The binder covers a mostly helical surface on a winged helix-turn-helix domain-containing protein from Natronomonas salina. This patch runs from an exposed tryptophan, across small and nonpolar side chains, to a polar edge bearing arginines. All structures and changes in binding described here are computed predictions, and none is confirmed by measurement.

Target sequence: MSYLQVNTSIGMTDEWNNIGFIVSSRYRKIVIRELHENPSTPSQIAERADVSIANISNALSQLRENNCVELLVDEERRKGRVYGLTETGQAIWDDLEEKQLL

Starting binder: EARELIREMKRLFEEFKNEIPDEFREQFENALNYADLIIDGGDGDDDDEDNELAFVKFLEAFLEDMASKLSGPISEELRRFLRKLRRYRRRNR

Backbone model:
Amino acid sequence: MSYLQVNTSIGMTDEWNNIGFIVSSRYRKIVIRELHENPSTPSQIAERADVSIANISNALSQLRENNCVELLVDEERRKGRVYGLTETGQAIWDDLEEKQLL
Amino acid sequence: EARELIREMKRLFEEFKNEIPDEFREQFENALNYADLIIDGGDGDDDDEDNELAFVKFLEAFLEDMASKLSGPISEELRRFLRKLRRYRRRNR
């Protein structure tokens, strides 16, 4: 069940929950888009999108809890914390692009 | 208006709710909840036009998927509703 759930959940049960989770939030959309382009710090994302770093940090926390992004550097690092998309996050991006939901 | 479309979809869902297999019923509930969030602006400050387009795109994609996976009267009703959404989207482009 675990193998089927992982592969099919992206395509069946979790797919639309994941899509809705992203598209219902301006900031989660921004984070996913920016990280698809390049791994980035919260400051870099906030500056490029001209939004508050607090909103970006909150969105990153939510995305990380849902395995959409990952911290690419040591968790103890306080500055220059670079994030990137996980395989799950990349799959969601590909799905959003295919469905033209960006 | 997009709020009227979501009210129509919710009525359709409630009418057919007990005929929808359990595995798809939760997906409908989640999708309708996200549709509400999108049209209300979610957690952002996007303008109403962007929210309406995002709502229509999301709902259209979801219903296409569900209509392809479901059969019987509910699938036909979803396809009818999809035609309404597509006309709405074309008018507001």

Binder helices 2 and 3 lie against the target from Thr13 to Ser24, and the acidic loop between them reaches target Ser25, Arg26 and Arg28. Each mutant is made from the parent sequence, the best binder up to that point, and compared with it.

## Mutant 1: A61Y

Ala61, on binder helix 3, rests against target Trp16. Replacing it with tyrosine is expected to hurt binding. The new ring keeps that contact, reaches target Lys99 and Leu101, and hydrogen bonds to the Lys99 backbone. These gains do not explain the result, though the site may suit a smaller residue.

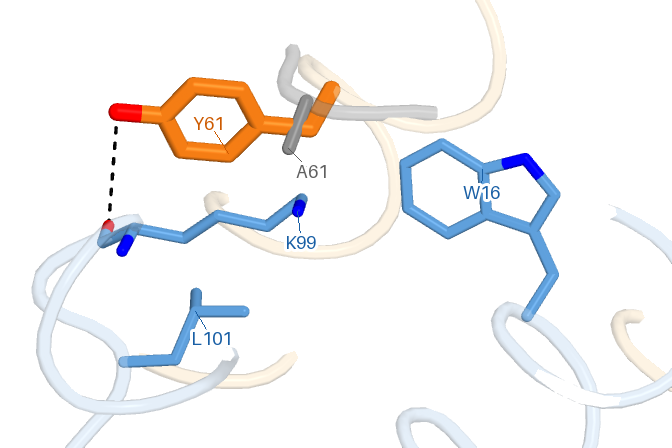
A61Y beside target Trp16, Lys99 and Leu101, with the old side chain in gray, the new one in orange and target residues in blue. Dashes in these pictures mark polar contacts in a single prediction; the text goes by what most predictions agree on, which may be fewer bonds.

## Mutant 2: N30D, R91A

Binder Asn30, on helix 2, grazes target Asn17, while Arg91, on helix 4, has no lasting contact. Predicted affinity increases, and both mutations enter the parent sequence. Asp30 sits more closely against Asn17, and Ala91 stays off the interface. Binder Lys69 gains a salt bridge to target Glu15, and binder Asp45 trades its bridge to target Arg26 for a hydrogen bond to Tyr27. A closer polar fit may contribute, but neither mutation is tested alone.

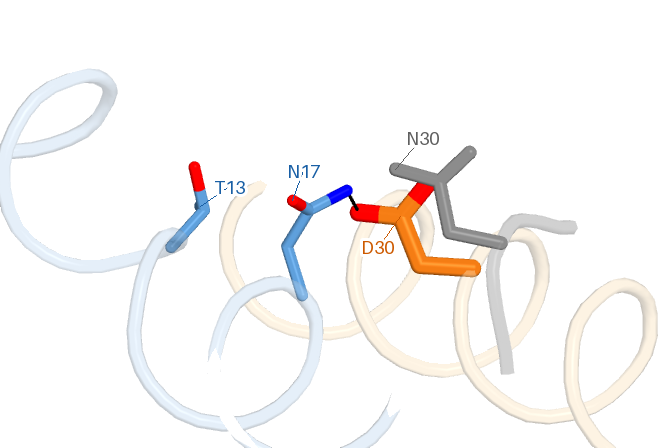
N30D with target Thr13 and Asn17.

## Mutant 3: D43N, D45Q, A61L

In the binder loop, Asp43 hydrogen bonds to target Ser25 and Asp45 to target Tyr27, while Ala61 touches target Trp16 and Leu101. The combination is expected to reduce affinity. Leu61 adds target Lys99 to its contacts, but both new loop residues let go of the target, and the Lys69 salt bridge disappears. Removing negative charge beside the target's arginines plausibly loosens the loop, although the leucine may share the blame.

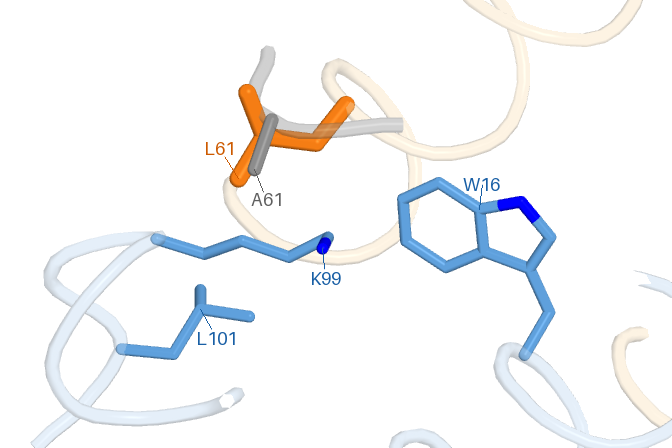
A61L with target Trp16, Lys99 and Leu101.

## Mutant 4: E23Y

Glu23, on binder helix 2, only brushes target Ser9 and Thr13. With tyrosine here, predicted affinity decreases sharply, and no reliable bound arrangement emerges. So light a contact does not account for such a loss.

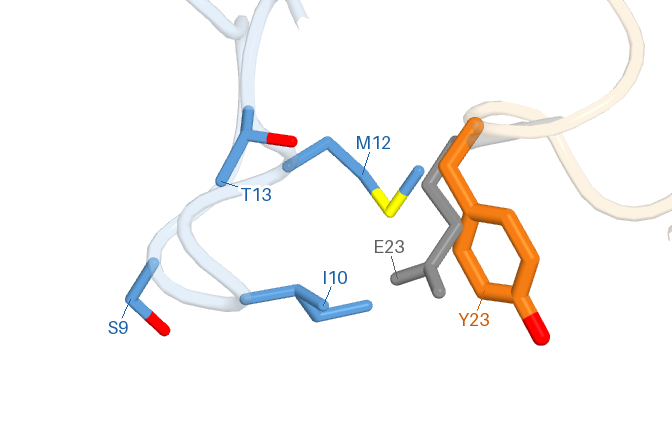
E23Y near target Ser9, Ile10, Met12 and Thr13.

## Mutant 5: F62Q

Phe62, on binder helix 3, packs against target Trp16. Glutamine is expected to hurt badly, leaving the model unable to place the binder with confidence. A polar amide is probably a poor substitute for an aromatic ring against the broad face of tryptophan.

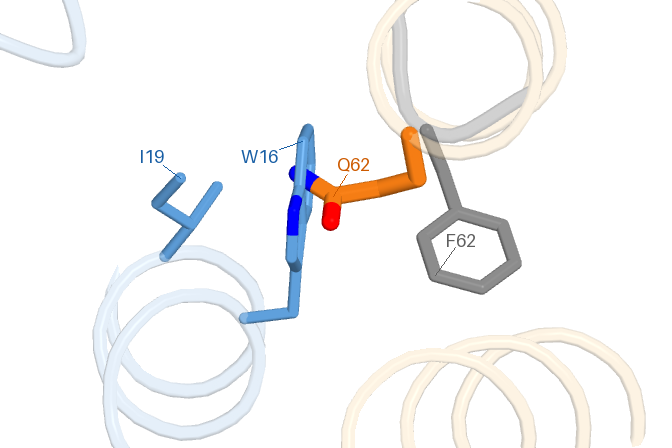
F62Q overlaid on the parent's pose, with target Trp16 and Ile19.

## Mutant 6: D45I, D46E, E64L

Binder Asp45 hydrogen bonds to target Tyr27, Asp46 forms a salt bridge with target Arg26, and Glu64, on helix 3, makes no stable contact. Together the mutations are expected to enhance affinity, and all three are carried forward. Glu46 keeps the salt bridge, Ile45 skims Arg26, and Leu64 remains clear of the target. The contacts offer no clear cause for the gain, but the Asp45 hydrogen bond appears dispensable.

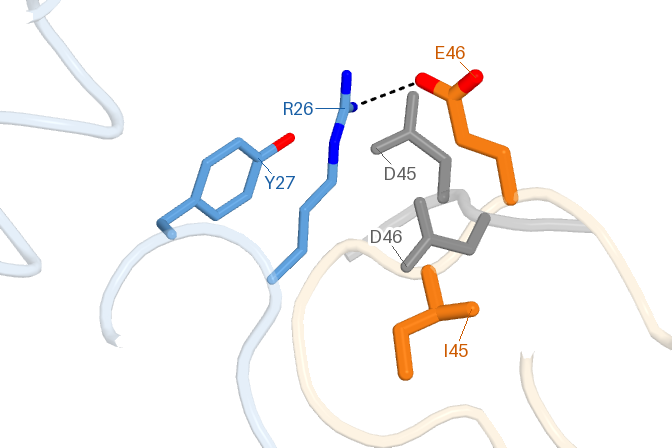
D46E and D45I with target Arg26 and Tyr27.

## Mutant 7: Q27S, E29R, E49A

Gln27, on binder helix 2, lies against target Thr13 and Trp16, whereas binder Glu29 and Glu49 have no regular partner on the target. Predicted affinity decreases. Ser27 still touches Trp16 but no longer reaches Thr13, and the other two positions remain out of contact. The shorter side chain could explain the loss, as could the accompanying changes in charge.

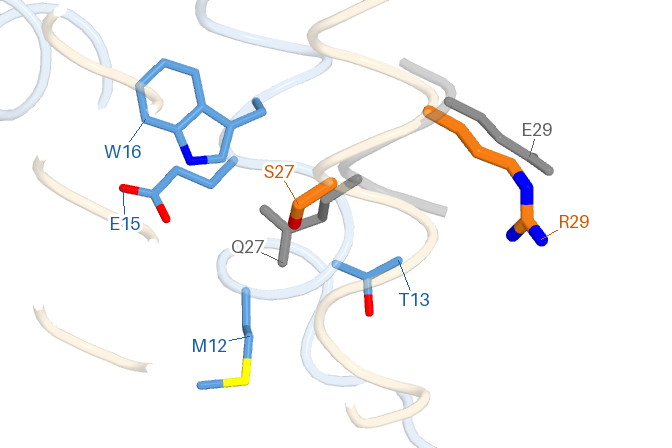
Q27S and E29R with target Met12, Thr13, Glu15 and Trp16.

## Mutant 8: Y34D, A61V, K69R

Tyr34, on binder helix 2, hydrogen bonds to target Asn17 and covers Gly20, Phe21 and Ser24. Binder Ala61 touches target Trp16 and Leu101, and Lys69 pairs with target Glu15. This set is expected to reduce affinity greatly, and it yields no trustworthy complex. Losing the tyrosine's wide footprint is a likely cause, but it cannot be separated from the other mutations.

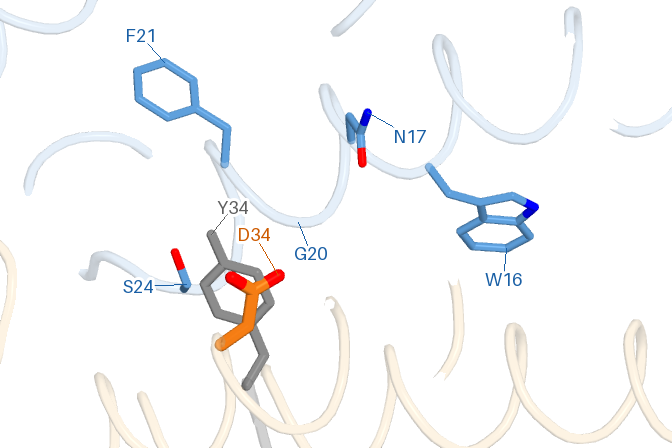
Y34D with target Trp16, Asn17, Gly20, Phe21 and Ser24.

## Mutant 9: D65S

Asp65, on binder helix 3, packs against and hydrogen bonds to target Trp16, despite lying near the like-charged target Glu15. Serine brings a steep decrease in predicted affinity, with the binder's position left uncertain. A carboxylate is a good acceptor for the indole NH, and that bond probably outweighs the nearby repulsion.

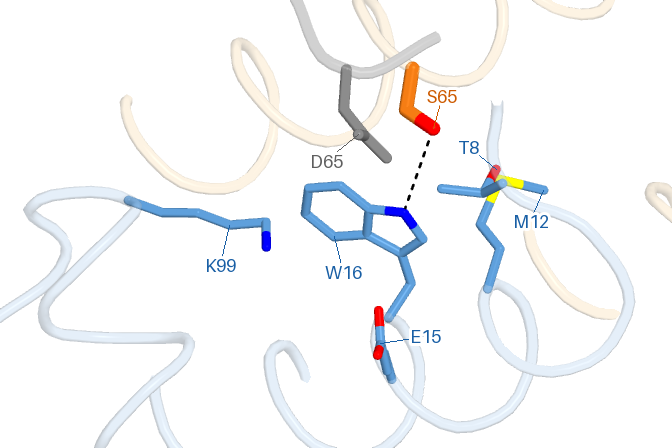
D65S with target Glu15, Trp16 and Lys99.

## Mutant 10: E23L, F58I

Binder Glu23 has only a glancing contact with target Thr13, while Phe58, on helix 3, spans target Trp16, Ile19, Gly20 and Val23. The pair is expected to hurt severely, and no convincing binding mode is found. Branched isoleucine may fail to cover the flat spot over glycine as a ring does. However, position 23 is sensitive too, so either mutation could be responsible.

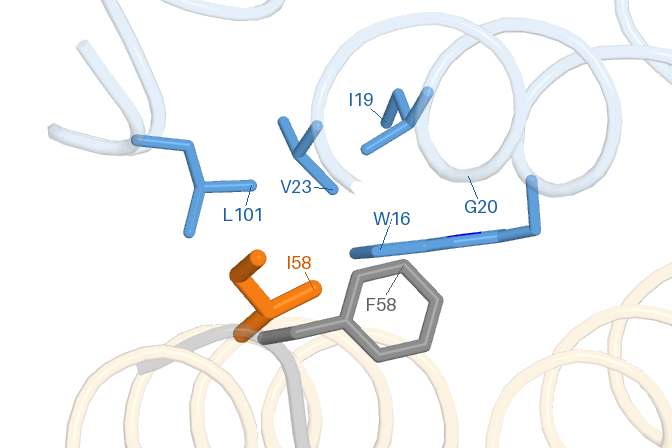
F58I overlaid on the parent's pose, with target Trp16, Ile19, Gly20 and Val23.

## Mutant 11: I38A

Ile38, on binder helix 2, sits against target Ser24. Trimming it to alanine is expected to reduce affinity substantially. Ala38 still touches Ser24, but the binder shifts, and its loop picks up target Asn55 and Gln62. Binder Gln27 leaves target Trp16, and the Lys69 salt bridge breaks. The isoleucine's bulk seems to hold the whole interface in register.

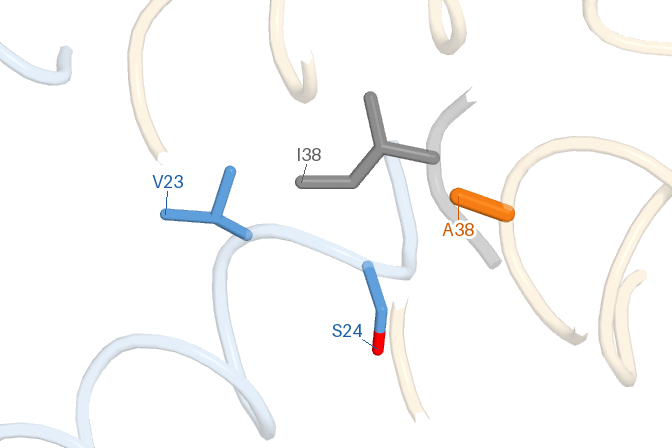
I38A with target Val23 and Ser24.

## Mutant 12: D43W

Binder Asp43 hydrogen bonds to target Ser25, and its backbone bonds to those of target Ser24 and Arg26. With tryptophan, predicted affinity decreases drastically and the model settles on no dependable pose. A bulky ring probably cannot fit this close polar contact, and it also removes a charge suited to the nearby arginines.

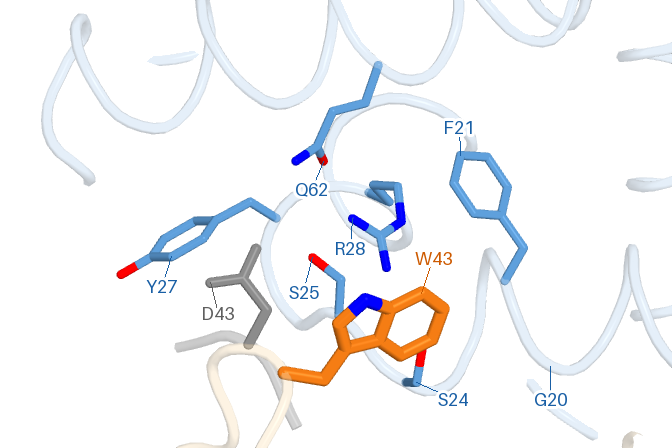
D43W overlaid on the parent's pose, with target Ser24, Ser25, Tyr27 and Arg28.

## Mutant 13: E23Y, I38W, D65R

Binder Glu23 grazes target Thr13, Ile38 meets target Ser24, and Asp65 hydrogen bonds to target Trp16. Changing all three is expected to hurt greatly, and the complex cannot be modelled confidently. Tryptophan may crowd Ser24, and arginine cannot accept the indole hydrogen bond. Since E23Y alone gives a similar result in an earlier parent, neither explanation is established.

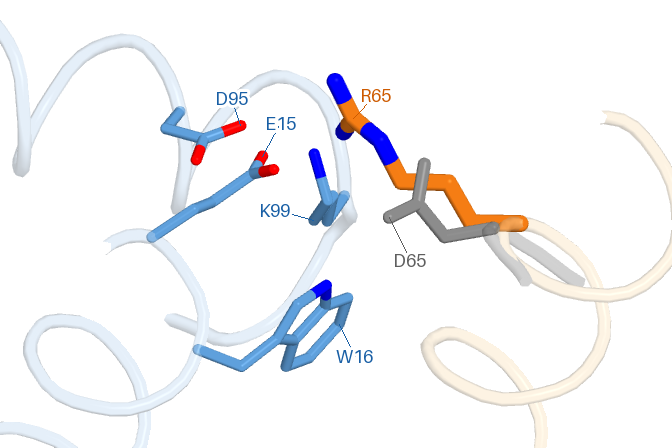
D65R overlaid on the parent's pose, with target Glu15, Trp16, Asp95 and Lys99.

## Mutant 14: N51K

Asn51, on binder helix 3, has no persistent contact with the target. Lysine is expected to help binding, and this mutant becomes the parent sequence. Lys51 makes no lasting contact either, so any benefit is presumably indirect, perhaps through helix stability or charge balance beside the acidic loop.

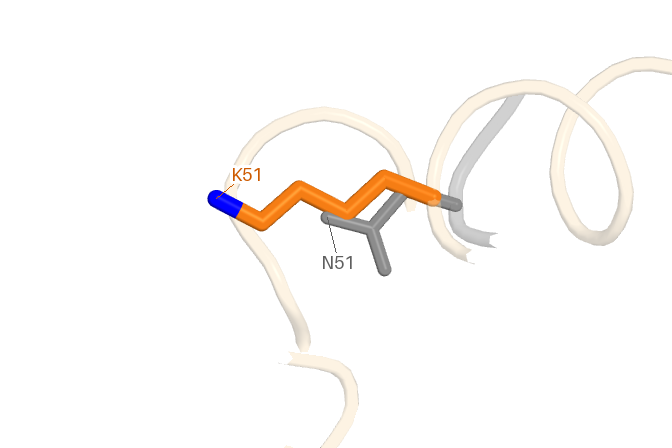
N51K, with no target residue close enough to be drawn.

## Mutant 15: F13Y, A31V

Neither Phe13, on binder helix 1, nor Ala31, on helix 2, regularly touches the target. Predicted affinity decreases with this pair. Val31 now reaches target Trp16, and binder Ile45 meets target Ser24, while Tyr13 stays away from the interface. The added contacts do not explain the loss, though the new hydroxyl might disturb the binder's own packing.

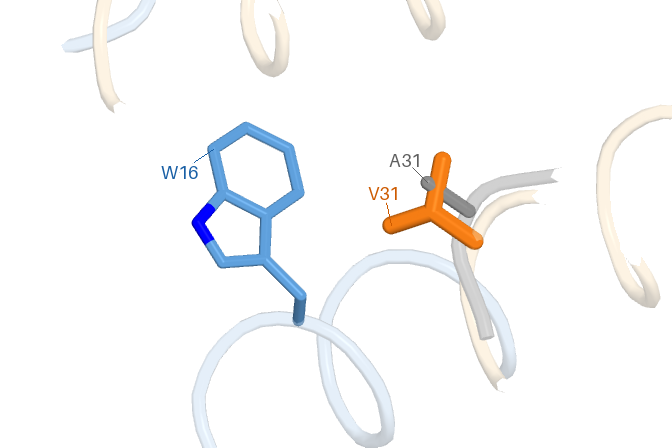
A31V with target Trp16.

## Mutant 16: L12I, A31V, V56S

Binder Leu12, Ala31 and Val56, on helices 1, 2 and 3 respectively, all lack stable target contacts. Predicted affinity is essentially unchanged, and the parent sequence is kept. Val31 again touches target Trp16 and Ile45 meets target Ser24, but binder Tyr34 loses its hydrogen bond to target Asn17. Valine thus seems tolerable at 31, which points tentatively to F13Y as the problem in the previous mutant.

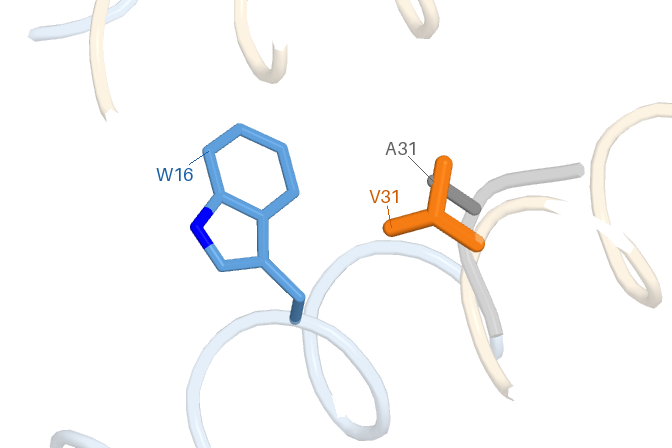
A31V beside target Trp16.

## Mutant 17: Q27R, Y34K

Binder Gln27 contacts target Thr13 and Trp16 and hydrogen bonds to the Trp16 backbone, while Tyr34 covers target Asn17, Gly20, Phe21 and Ser24. These mutations are expected to reduce affinity markedly, with no credible pose remaining. As in mutant 8, a charged residue replaces the tyrosine ring, suggesting that this patch needs aromatic cover, although Arg27 may also contribute.

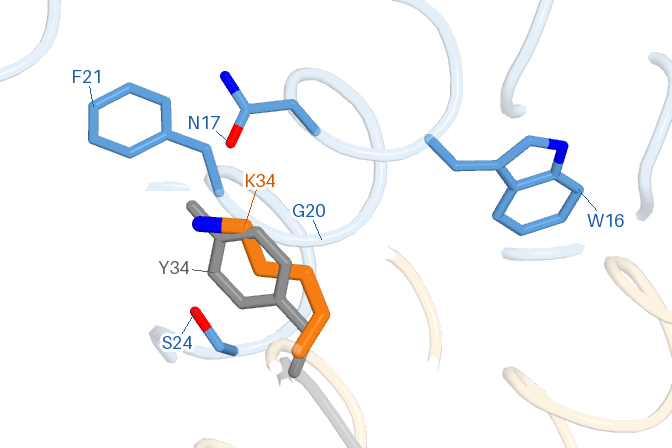
Y34K overlaid on the parent's pose, with target Asn17, Gly20, Phe21 and Ser24.

## Mutant 18: A54V

Ala54, on binder helix 3, makes no consistent target contact. Valine is expected to make little difference to affinity and is not adopted. It just reaches target Val23, while binder Ile45, Asp48 and Glu49 engage target Ser24, Arg26 and Lys29 respectively. These peripheral contacts apparently add little.

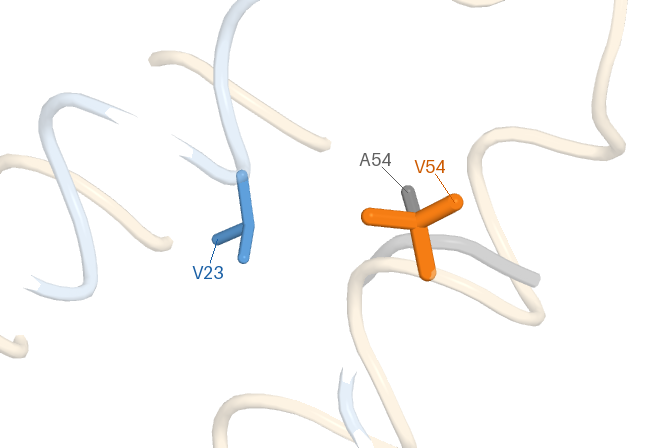
A54V with target Val23.

## What the predictions favor

The best design is mutant 14, carrying N30D, D45I, D46E, N51K, E64L and R91A. It has a confidently modelled interface and is predicted to bind far better than the starting binder.

Final binder: EARELIREMKRLFEEFKNEIPDEFREQFEDALNYADLIIDGGDGIEDDEDKELAFVKFLEAFLLDMASKLSGPISEELRRFLRKLRRYRRANR

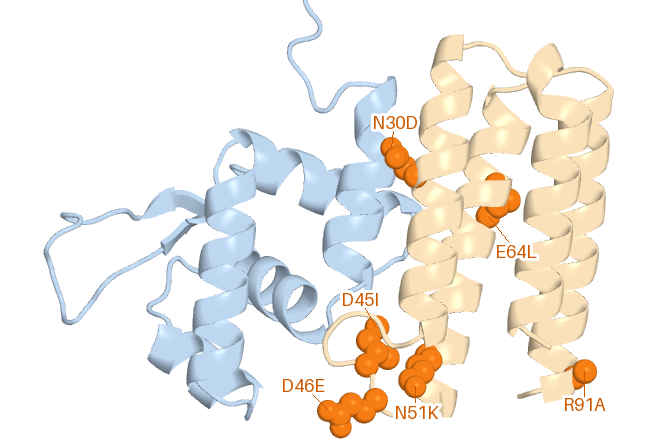
The final complex, with the target in pale blue, the binder in pale orange and side chains that differ from the start as orange spheres.

The predictions favor surrounding target Trp16 with aromatic rings at binder positions 58 and 62, a small residue at 61, glutamine at 27 and a hydrogen-bonding aspartate at 65. Further along the target helix, binder Tyr34 covers Gly20 and Phe21, while Leu37 and Ile38 provide aliphatic bulk against Ser24. At the edges, binder Asp43 grips target Ser25, Asp30 meets target Asn17, and Lys69 pairs with target Glu15.

Single mutations support keeping Phe62, Asp65, Ile38, Asp43 and the lightly contacting Glu23, whereas the case for Gln27, Tyr34 and Phe58 rests on combinations. The predictions disfavor polar replacements for the interface rings, shortening the side chains at 38 or 65, and large aromatics at 23, 43 or 61. Extra contacts alone do not reliably raise predicted affinity, and the gains come from mutations at the rim or away from the interface that leave the central residues intact.